# Fitting an antibody to a phage-type repressor domain

A surface that mixes small hydrophobic residues, aromatic rings and charged groups poses a double problem: a binder must cover the nonpolar parts closely while leaving the polar ones suitable partners. Here that surface belongs to a bacteriophage CI repressor N-terminal domain-containing protein from a Deltaproteobacteria bacterium, and the binder is an antibody Fv. All structures and binding effects described are computed predictions, not measurements.

Target: MKRVLGAKEVYSNIQKLKGFRTKRELADFFCVSPSAISDWVNRNKDTIPAKKLAEASHRHNIRWQWLSYGELPPYEEKVIERSTGIELAPSEVELLGKIKGSPAFRQAVERMMGLDEHCIKLVASVAQSMGERNKETAKKSVAADSRVLREKRKITPFGNHW

Starting binder: VH: DVQLQESGPGLVKPSQSLSLTCSVTGYSITSGYPLSWIRQFPGNKLEWMGYITSRGETYFNPSLKSRFSITRDTSKNQFFLKLNSVTTEDTATYYCTRTLRSPGVFGFWGQGTSVTVSS VL: DIQLTQTTSSLSASLGDRVTISCRASQDIHIGLNWYQQKPDGTVKLLIYYMVILQSGVPSRFTASGSGRDYSLAISNLEQEDIATYFCQQMLNKPYTFGGGTKLEIK

Modelled complex:
Amino acid sequence: MKRVLGAKEVYSNIQKLKGFRTKRELADFFCVSPSAISDWVNRNKDTIPAKKLAEASHRHNIRWQWLSYGELPPYEEKVIERSTGIELAPSEVELLGKIKGSPAFRQAVERMMGLDEHCIKLVASVAQSMGERNKETAKKSVAADSRVLREKRKITPFGNHW
Amino acid sequence: DVQLQESGPGLVKPSQSLSLTCSVTGYSITSGYPLSWIRQFPGNKLEWMGYITSRGETYFNPSLKSRFSITRDTSKNQFFLKLNSVTTEDTATYYCTRTLRSPGVFGFWGQGTSVTVSS
Amino acid sequence: DIQLTQTTSSLSASLGDRVTISCRASQDIHIGLNWYQQKPDGTVKLLIYYMVILQSGVPSRFTASGSGRDYSLAISNLEQEDIATYFCQQMLNKPYTFGGGTKLEIK
Repeated sequence: MKRVLGAKEVYSNIQKLKGFRTKRELADFFCVSPSAISDWVNRNKDTIPAKKLAEASHRHNIRWQWLSYGELPPYEEKVIERSTGIELAPSEVELLGKIKGSPAFRQAVERMMGLDEHCIKLVASVAQSMGERNKETAKKSVAADSRVLREKRKITPFGNHW
Repeated sequence: DVQLQESGPGLVKPSQSLSLTCSVTGYSITSGYPLSWIRQFPGNKLEWMGYITSRGETYFNPSLKSRFSITRDTSKNQFFLKLNSVTTEDTATYYCTRTLRSPGVFGFWGQGTSVTVSS
Repeated sequence: DIQLTQTTSSLSASLGDRVTISCRASQDIHIGLNWYQQKPDGTVKLLIYYMVILQSGVPSRFTASGSGRDYSLAISNLEQEDIATYFCQQMLNKPYTFGGGTKLEIK
């Protein structure tokens, strides 16, 4: 493990993970006032109180190692909890992980929830066509480059665990 | 609610294998939280031995090398320890545990079972 | 491996006292430290995790803190039931490791 992240780094990580854009959202995340968010970075400070990190990790079910050190993934491995009575197939666990790790993907799913089955099939057809176009563009880019492409496009850890 | 109970022989001869059972009630061992074995030597030193995940994946303390394994029987809601080629240095009280959400937080402990390795 | 040192192996105190048990990590582990209580009969329970979060059912007279590599567990208003050995444990890196324990006796 490297070093404990500064408050600015933690804010940036949380903003990317949750899609937050405001100081108020960060304040709500830590259950503090917006002034506390500013105070943690004032006058050459760059530190979140350890107690607030611990409480946030517990409250949001976020891995403490990600908050403290940036160690991926941000969420614990999937736990099937019987309190809701819902059991998930492995493919459903993977889908939920992507929803939780991508604000854009989550927003798309939420918009689809209001559609009837006919409209959902149309959206799925468009998504399939876009995926095939992306594959064709990637093949063309690799073929056009005479050098071996360094293609390490890893799915971000937001998409790997939950 | 969640209860864990160790069982097995209290005396094992050197060079033999130690086998212990952890019986779990109030929690299905396939429900997502890792299950661990932890032992306590004479003199109070605690050693985490390893865990098994809800999917059956294992990780063992390197100090045990290839001598140690964890298996389970999901139909009986039990998981097992096997430690091969024991010596007197394996004399300890053995605990089974279940974590909280984080795999390193041992939230539930069995009562422990004493094992002596002696001729 | 991350080593945890509890330099005080035994403590004596009176009922109603406040005591502090120390644990020092061999490297920065931030909030990745937990505290356990082991009663004389050998039963073990989690007291505090994530350095400061009190486990359900644990009395509020148990508190904990940390700064740098130094961690402490504080017990206020000592009661007879607090006779036990207390262990710190790190959860940053596998293998997870424990401190050597601090035995608390009440005179």

Heavy- and light-chain residues carry the prefixes H: and L:, and target residues carry none. Numbering is sequential along each chain and follows no antibody convention.

Initially, the light chain covers a helical patch around Ala54, His58 and Trp64, while the heavy chain reaches loop residues including Asn61, Glu76 and Glu77. Each mutant is compared with the working design, the best so far, which begins as the starting binder.

## Lysine at L:29 and leucine at L:53

With lysine in place of L:Ile29 and leucine in place of L:Ile53, predicted affinity is much lower. L:Ile29, in CDR-L1, grazes Trp64 and Tyr69, and L:Ile53, in CDR-L2, rests on Ala54 and Glu55. The mutant has no reliable binding position, so either the new charge or the altered branching could be responsible. Neither is kept.

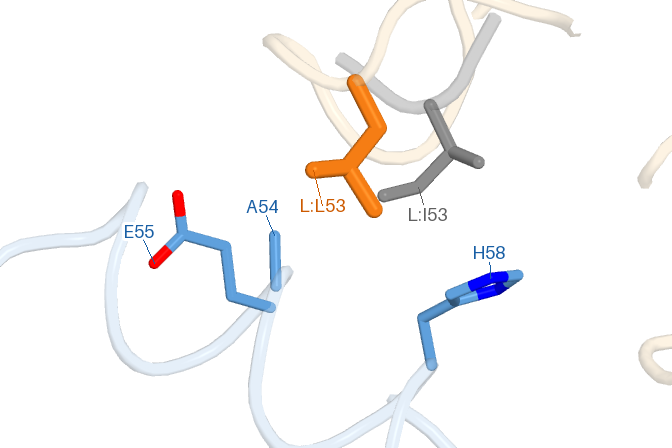
Leucine in place of L:Ile53 near Ala54, Glu55 and His58, with the old side chain gray, the new one orange and target residues blue. Each close-up shows one of several predicted models, with close polar atoms joined by dashes; some don't hold up in repeat predictions, and the text doesn't count them.

## Isoleucine at L:92

If isoleucine is introduced in place of L:Leu92, binding is expected to weaken sharply. This CDR-L3 leucine lies against Trp64 and Tyr69, whereas the mutant cannot be placed with confidence. The two residues are isomers, which suggests that shape matters here beyond hydrophobicity. Leucine stays.

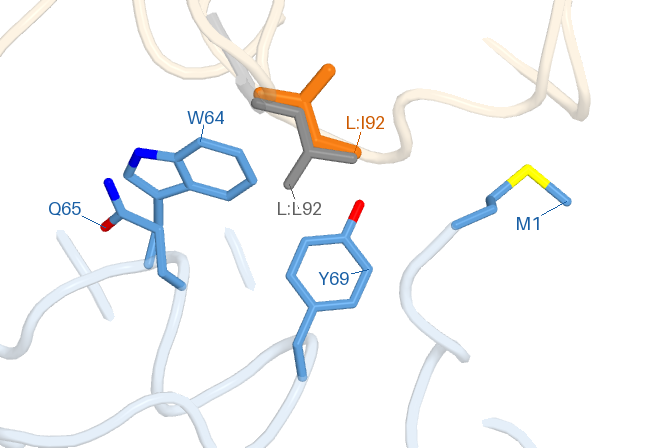
Isoleucine in place of L:Leu92, with Trp64, Gln65 and Tyr69.

## Proline at L:31

Given proline in place of L:Ile31, the binder is predicted to hold the target far less strongly. The CDR-L1 isoleucine nestles against Ala50, Ala54 and Trp64; with proline, no dependable complex emerges. Proline probably covers less of this nonpolar patch and may also distort the loop. It is discarded.

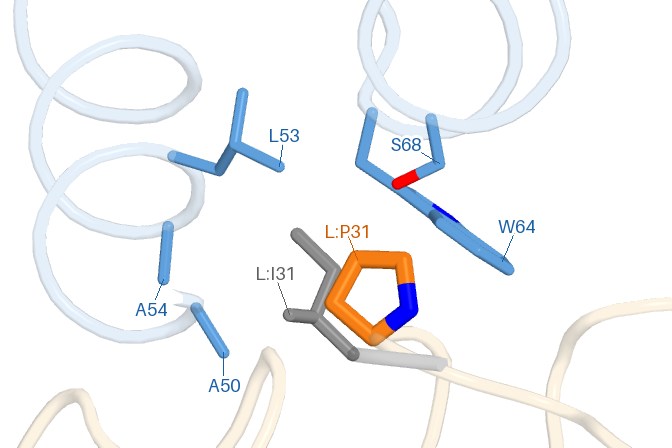
Proline in place of L:Ile31, laid onto the earlier pose near Ala50, Ala54 and Trp64.

## Phenylalanine at H:102

With phenylalanine in place of H:Ser102, computed affinity is lower. The CDR-H3 serine only brushes Trp64 and Glu76. The ring settles against Glu76, while neighboring H:Arg101 leaves that residue and gains a hydrogen bond to the His58 backbone. A nonpolar ring is plausibly a poor companion for a carboxylate, and serine stays.

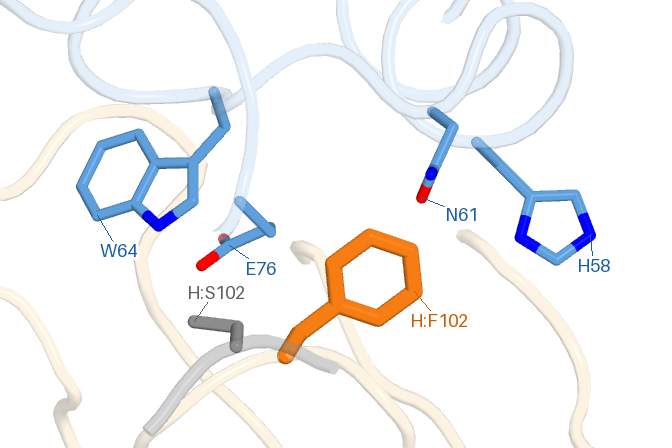
Phenylalanine in place of H:Ser102, with His58, Asn61, Trp64 and Glu76.

## Phenylalanine at L:50 and isoleucine at L:92

If phenylalanine is introduced in place of L:Tyr50 and isoleucine in place of L:Leu92, modelled binding weakens greatly. The CDR-L2 tyrosine lies across Ala54, Ser57, His58 and Trp64, but the mutant's position is uncertain. Isoleucine at L:92 is damaging alone, so the value of the tyrosine hydroxyl remains unknown. Both substitutions are dropped.

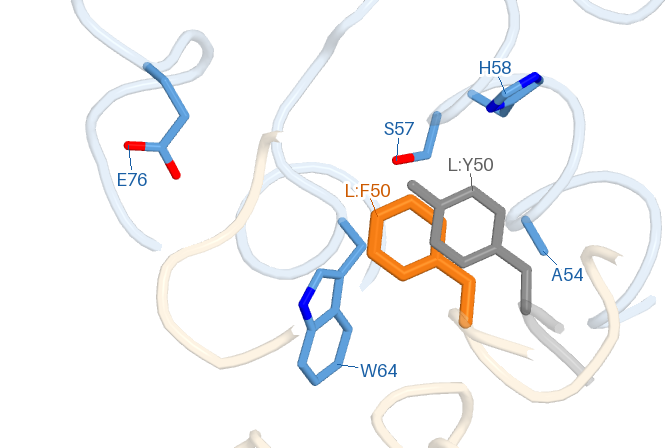
Phenylalanine in place of L:Tyr50, with Ala54, Ser57, His58 and Trp64.

## Alanine at L:51 and tryptophan at L:96

With alanine in place of L:Met51 and tryptophan in place of L:Tyr96, the binder is expected to bind much less strongly. L:Met51 in CDR-L2 just reaches Ala50, and L:Tyr96 in CDR-L3 makes no lasting contact. Such sparse contacts do not explain why the mutant lacks a credible placement. The pair is set aside.

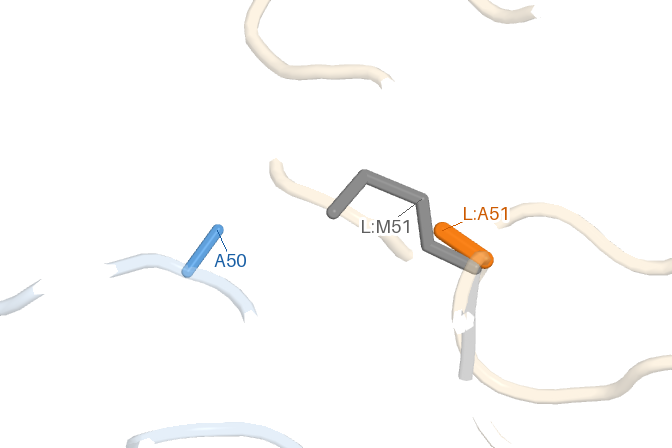
Alanine in place of L:Met51, laid onto the earlier pose beside Ala50.

## Isoleucine at H:102 and valine at L:31

With isoleucine in place of H:Ser102 and valine in place of L:Ile31, predicted affinity falls steeply, and the binding geometry is unresolved. Valine offers one carbon fewer to Ala50, Ala54 and Trp64, while isoleucine would bring nonpolar bulk near Glu76. Either could be costly, and neither is retained.

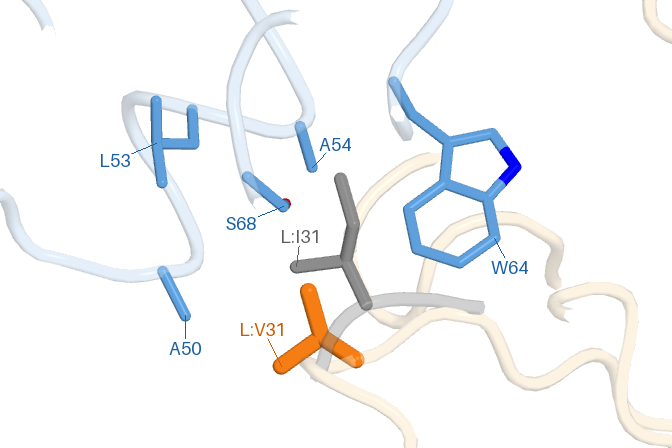
Valine in place of L:Ile31, laid onto the earlier pose near Ala50, Ala54 and Trp64.

## Tyrosine at L:30

If tyrosine is introduced in place of L:His30, binding is predicted to weaken severely. This CDR-L1 histidine touches Val4 and hydrogen-bonds to Ser68; the mutant finds no trustworthy position. Tyrosine is longer and carries its polar group at the tip, so it probably cannot serve both partners. Histidine stays.

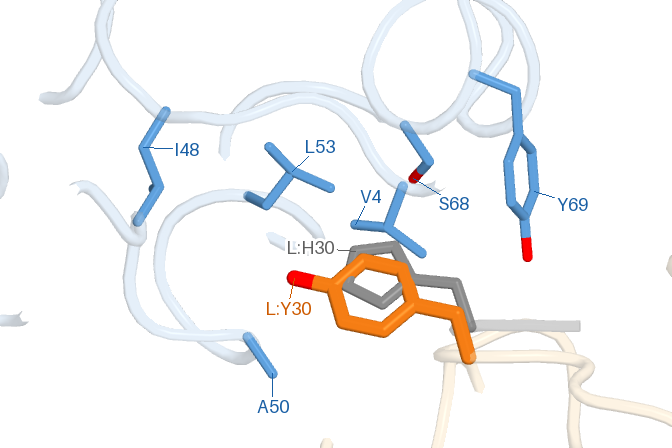
Tyrosine in place of L:His30, with Val4, Ser68 and Tyr69.

## Glycine at H:102 and isoleucine at L:92

Given glycine in place of H:Ser102 and isoleucine in place of L:Leu92, the binder is computed to bind far less strongly, with no well-defined complex. Disturbing the fit of L:92 against Trp64 and Tyr69 could account for this alone, leaving the effect of a more flexible CDR-H3 unknown. Both are dropped.

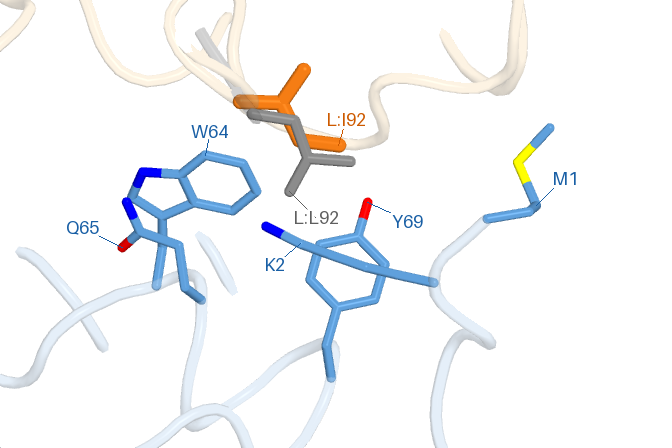
Isoleucine in place of L:Leu92, near Trp64, Gln65 and Tyr69.

## Threonine at H:102 and tryptophan at L:96

With threonine in place of H:Ser102 and tryptophan in place of L:Tyr96, predicted affinity is about the same. Threonine keeps a hydroxyl and, like serine, skims Trp64 and Glu76. Tryptophan makes no lasting contact, and H:Tyr33 leaves Val79. Tolerance of tryptophan here points toward alanine at L:51 as the earlier problem, without proving it. The working design is unchanged.

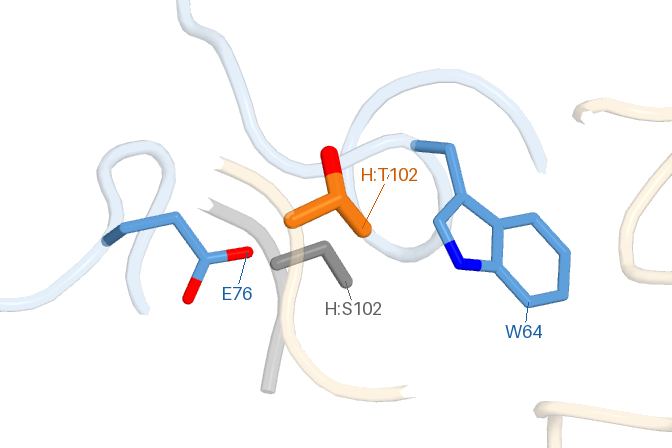
Threonine in place of H:Ser102, with Trp64 and Glu76.

## Leucine at L:49

If leucine is introduced in place of L:Tyr49, binding is expected to weaken. This framework tyrosine hydrogen-bonds to His58, which leucine scarcely reaches. The binder shifts, gaining heavy-chain hydrogen bonds to Asn61 and the Trp64 backbone but losing the one between L:His30 and Ser68. Tyrosine's reach seems to help seat the light chain, and it stays.

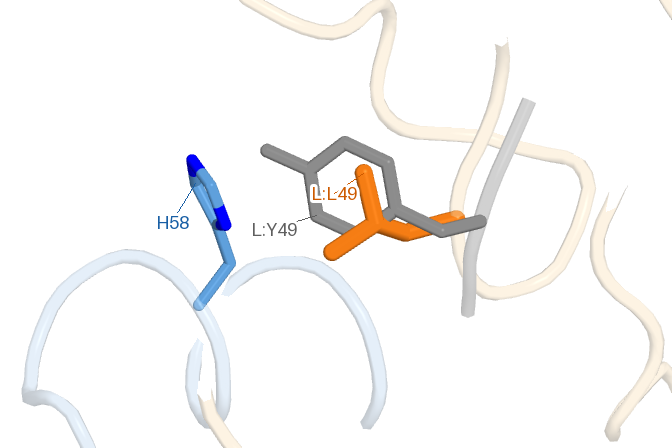
Leucine in place of L:Tyr49, beside His58.

## Aspartate at H:103 and glutamate at L:49

With aspartate in place of H:Pro103 and glutamate in place of L:Tyr49, the binder is predicted to bind much less strongly. Where the CDR-H3 proline grazes Glu76, aspartate forms a salt bridge with Arg63 and hydrogen-bonds to Gln65, but also sits near Glu71 and Glu76. Glutamate loses the tyrosine's bond to His58, the binder shifts, and L:His30 no longer bonds to Ser68. Charge repulsion and these losses may together outweigh the new bonds. Neither substitution is kept.

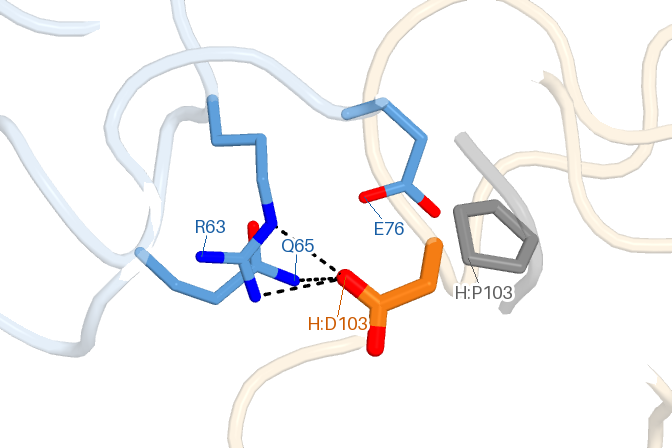
Aspartate in place of H:Pro103, with Arg63, Gln65 and Glu76.

## Valine at H:100 and asparagine at H:103

With valine in place of H:Leu100 and asparagine in place of H:Pro103, predicted affinity is higher. Neither the old nor the new residues engage the target firmly. Between them, however, H:Arg101 gives up packing against Asn61 and Glu76 to lie against His58, hydrogen-bonding to its side chain and backbone. The benefit probably comes from reshaping CDR-H3 and cannot be assigned to either substitution alone. This mutant becomes the working design.

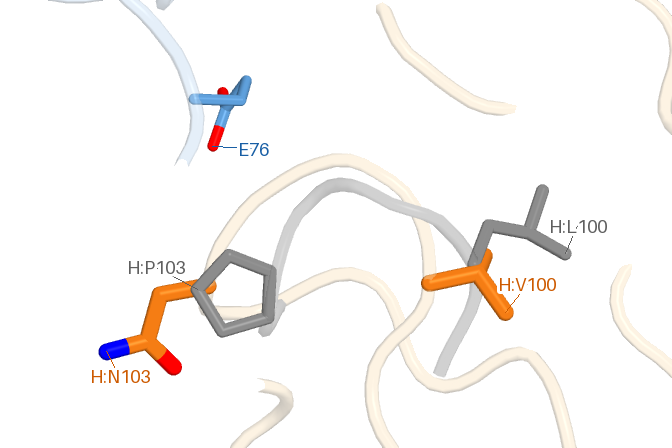
Valine in place of H:Leu100 and asparagine in place of H:Pro103, with Glu76.

## Aspartate at H:101

If aspartate is introduced in place of H:Arg101, binding is predicted to improve. Aspartate still touches and hydrogen-bonds to His58, though no longer to its backbone. The binder shifts, and in CDR-H2, H:Tyr51 gains a hydrogen bond to Glu76 while H:Ser54 bonds to Glu77. Hydrogen bonds from H:Ser102 to Glu76 and from L:Tyr49 to His58 are lost. A short carboxylate suits a histidine partner and may let CDR-H2 approach the acidic loop. Aspartate joins the working design.

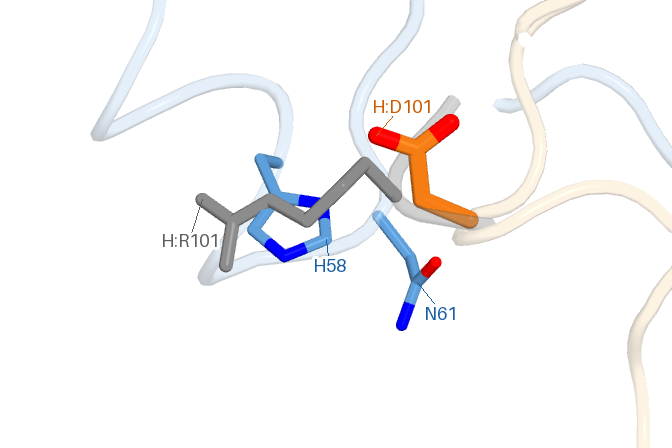
Aspartate in place of H:Arg101 near His58 and Asn61, with the old binder laid onto the new pose.

## Proline at L:31 and glycine at L:91

Given proline in place of L:Ile31 and glycine in place of L:Met91, the binder is expected to bind far less strongly. L:Ile31 now covers Ala50, Leu53, Ala54 and Trp64. L:Met91, in CDR-L3, lies against Trp64 and bonds through its backbone to Trp64 and Gln65. The mutant cannot be positioned reliably, as with proline alone earlier, so glycine's share is unclear. Both are discarded.

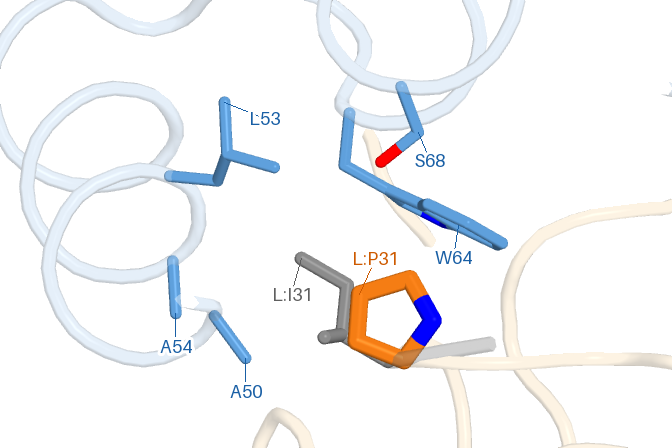
Proline in place of L:Ile31, laid onto the earlier pose near Ala50, Leu53, Ala54 and Trp64.

## Valine at H:53 and serine at H:103

With valine in place of H:Thr53 and serine in place of H:Asn103, computed affinity is lower. In the working design, the CDR-H2 threonine rests on Glu77, and the asparagine now lies against Trp64 and hydrogen-bonds to the backbone of Ile62 and Trp64. Valine loses its contact, serine appears too short to make those bonds, and the CDR-H2 bonding to Glu76 and Glu77 thins. Either substitution may contribute, and neither is kept.

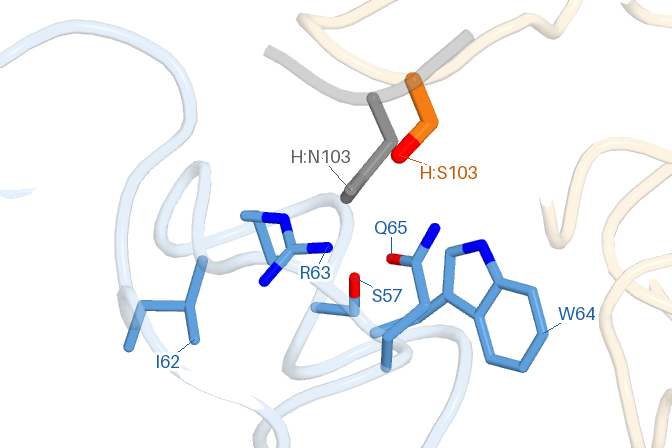
Serine in place of H:Asn103, with Ile62, Arg63 and Trp64.

## Threonine at H:101

If threonine is introduced in place of H:Asp101, modelled binding weakens greatly. Threonine loses hold of His58, as does H:Val100. H:Ser102 and H:Asn103 gain hydrogen bonds to Glu76, but H:Tyr51 loses its own, and H:Ser54 loses its backbone bond to Glu77. Since arginine and aspartate can both engage His58, that contact seems to matter more than the sign of the charge. Aspartate stays.

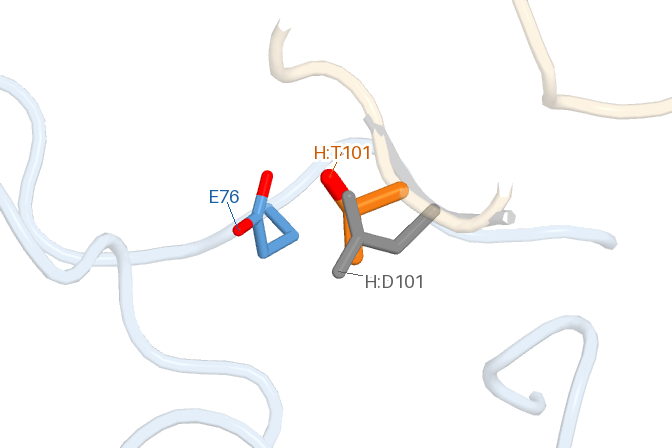
Threonine in place of H:Asp101 near Glu76, with the old binder laid onto the new pose.

## What the target asks of a binder

The best design overall carries H:Val100, H:Asp101 and H:Asn103, with the light chain unchanged. Its interface is modelled with confidence, and it is predicted to bind far better than the starting binder.

Final binder: VH: DVQLQESGPGLVKPSQSLSLTCSVTGYSITSGYPLSWIRQFPGNKLEWMGYITSRGETYFNPSLKSRFSITRDTSKNQFFLKLNSVTTEDTATYYCTRTVDSNGVFGFWGQGTSVTVSS VL: DIQLTQTTSSLSASLGDRVTISCRASQDIHIGLNWYQQKPDGTVKLLIYYMVILQSGVPSRFTASGSGRDYSLAISNLEQEDIATYFCQQMLNKPYTFGGGTKLEIK

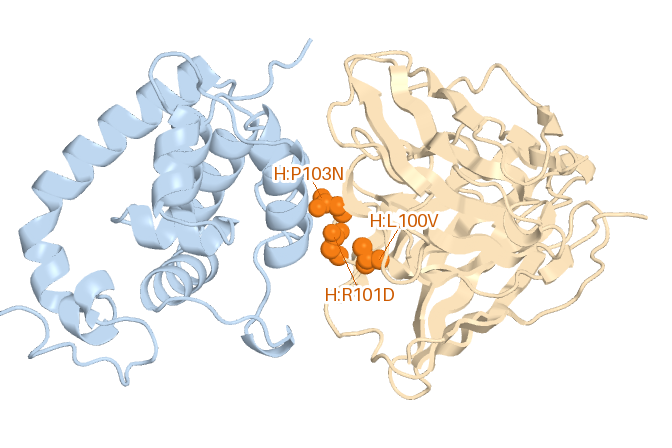
The final complex, with the target pale blue, the binder pale orange and the side chains that differ from the start as orange spheres.

On the helical patch, the predictions favor closely fitted hydrophobic side chains: isoleucine at L:31 over Ala50, Leu53, Ala54 and Trp64, and leucine at L:92 against Trp64 and Tyr69. They also favor histidine at L:30 for Val4 and Ser68, and tyrosine at L:49 beside His58. L:Tyr50, L:Ile53 and L:Met91 add to the packing, although none is tested alone.

On the polar side, they favor a compact hydrogen-bonding CDR-H3, with aspartate at H:101 for His58, a small hydroxyl residue at H:102 near Asn61, and asparagine at H:103 for the backbone of Ile62 and Trp64. The acidic Glu76 and Glu77 are met by H:Tyr51, H:Thr53, H:Ser54 and a salt bridge from L:Lys94 to Glu76.

The predictions argue against proline at L:31, altered branching at L:92, a longer ring at L:30, nonpolar bulk at H:102 and a residue at H:101 that abandons His58. Negative charge at H:103, close to Glu71 and Glu76, is also suspect, though it is never tried alone.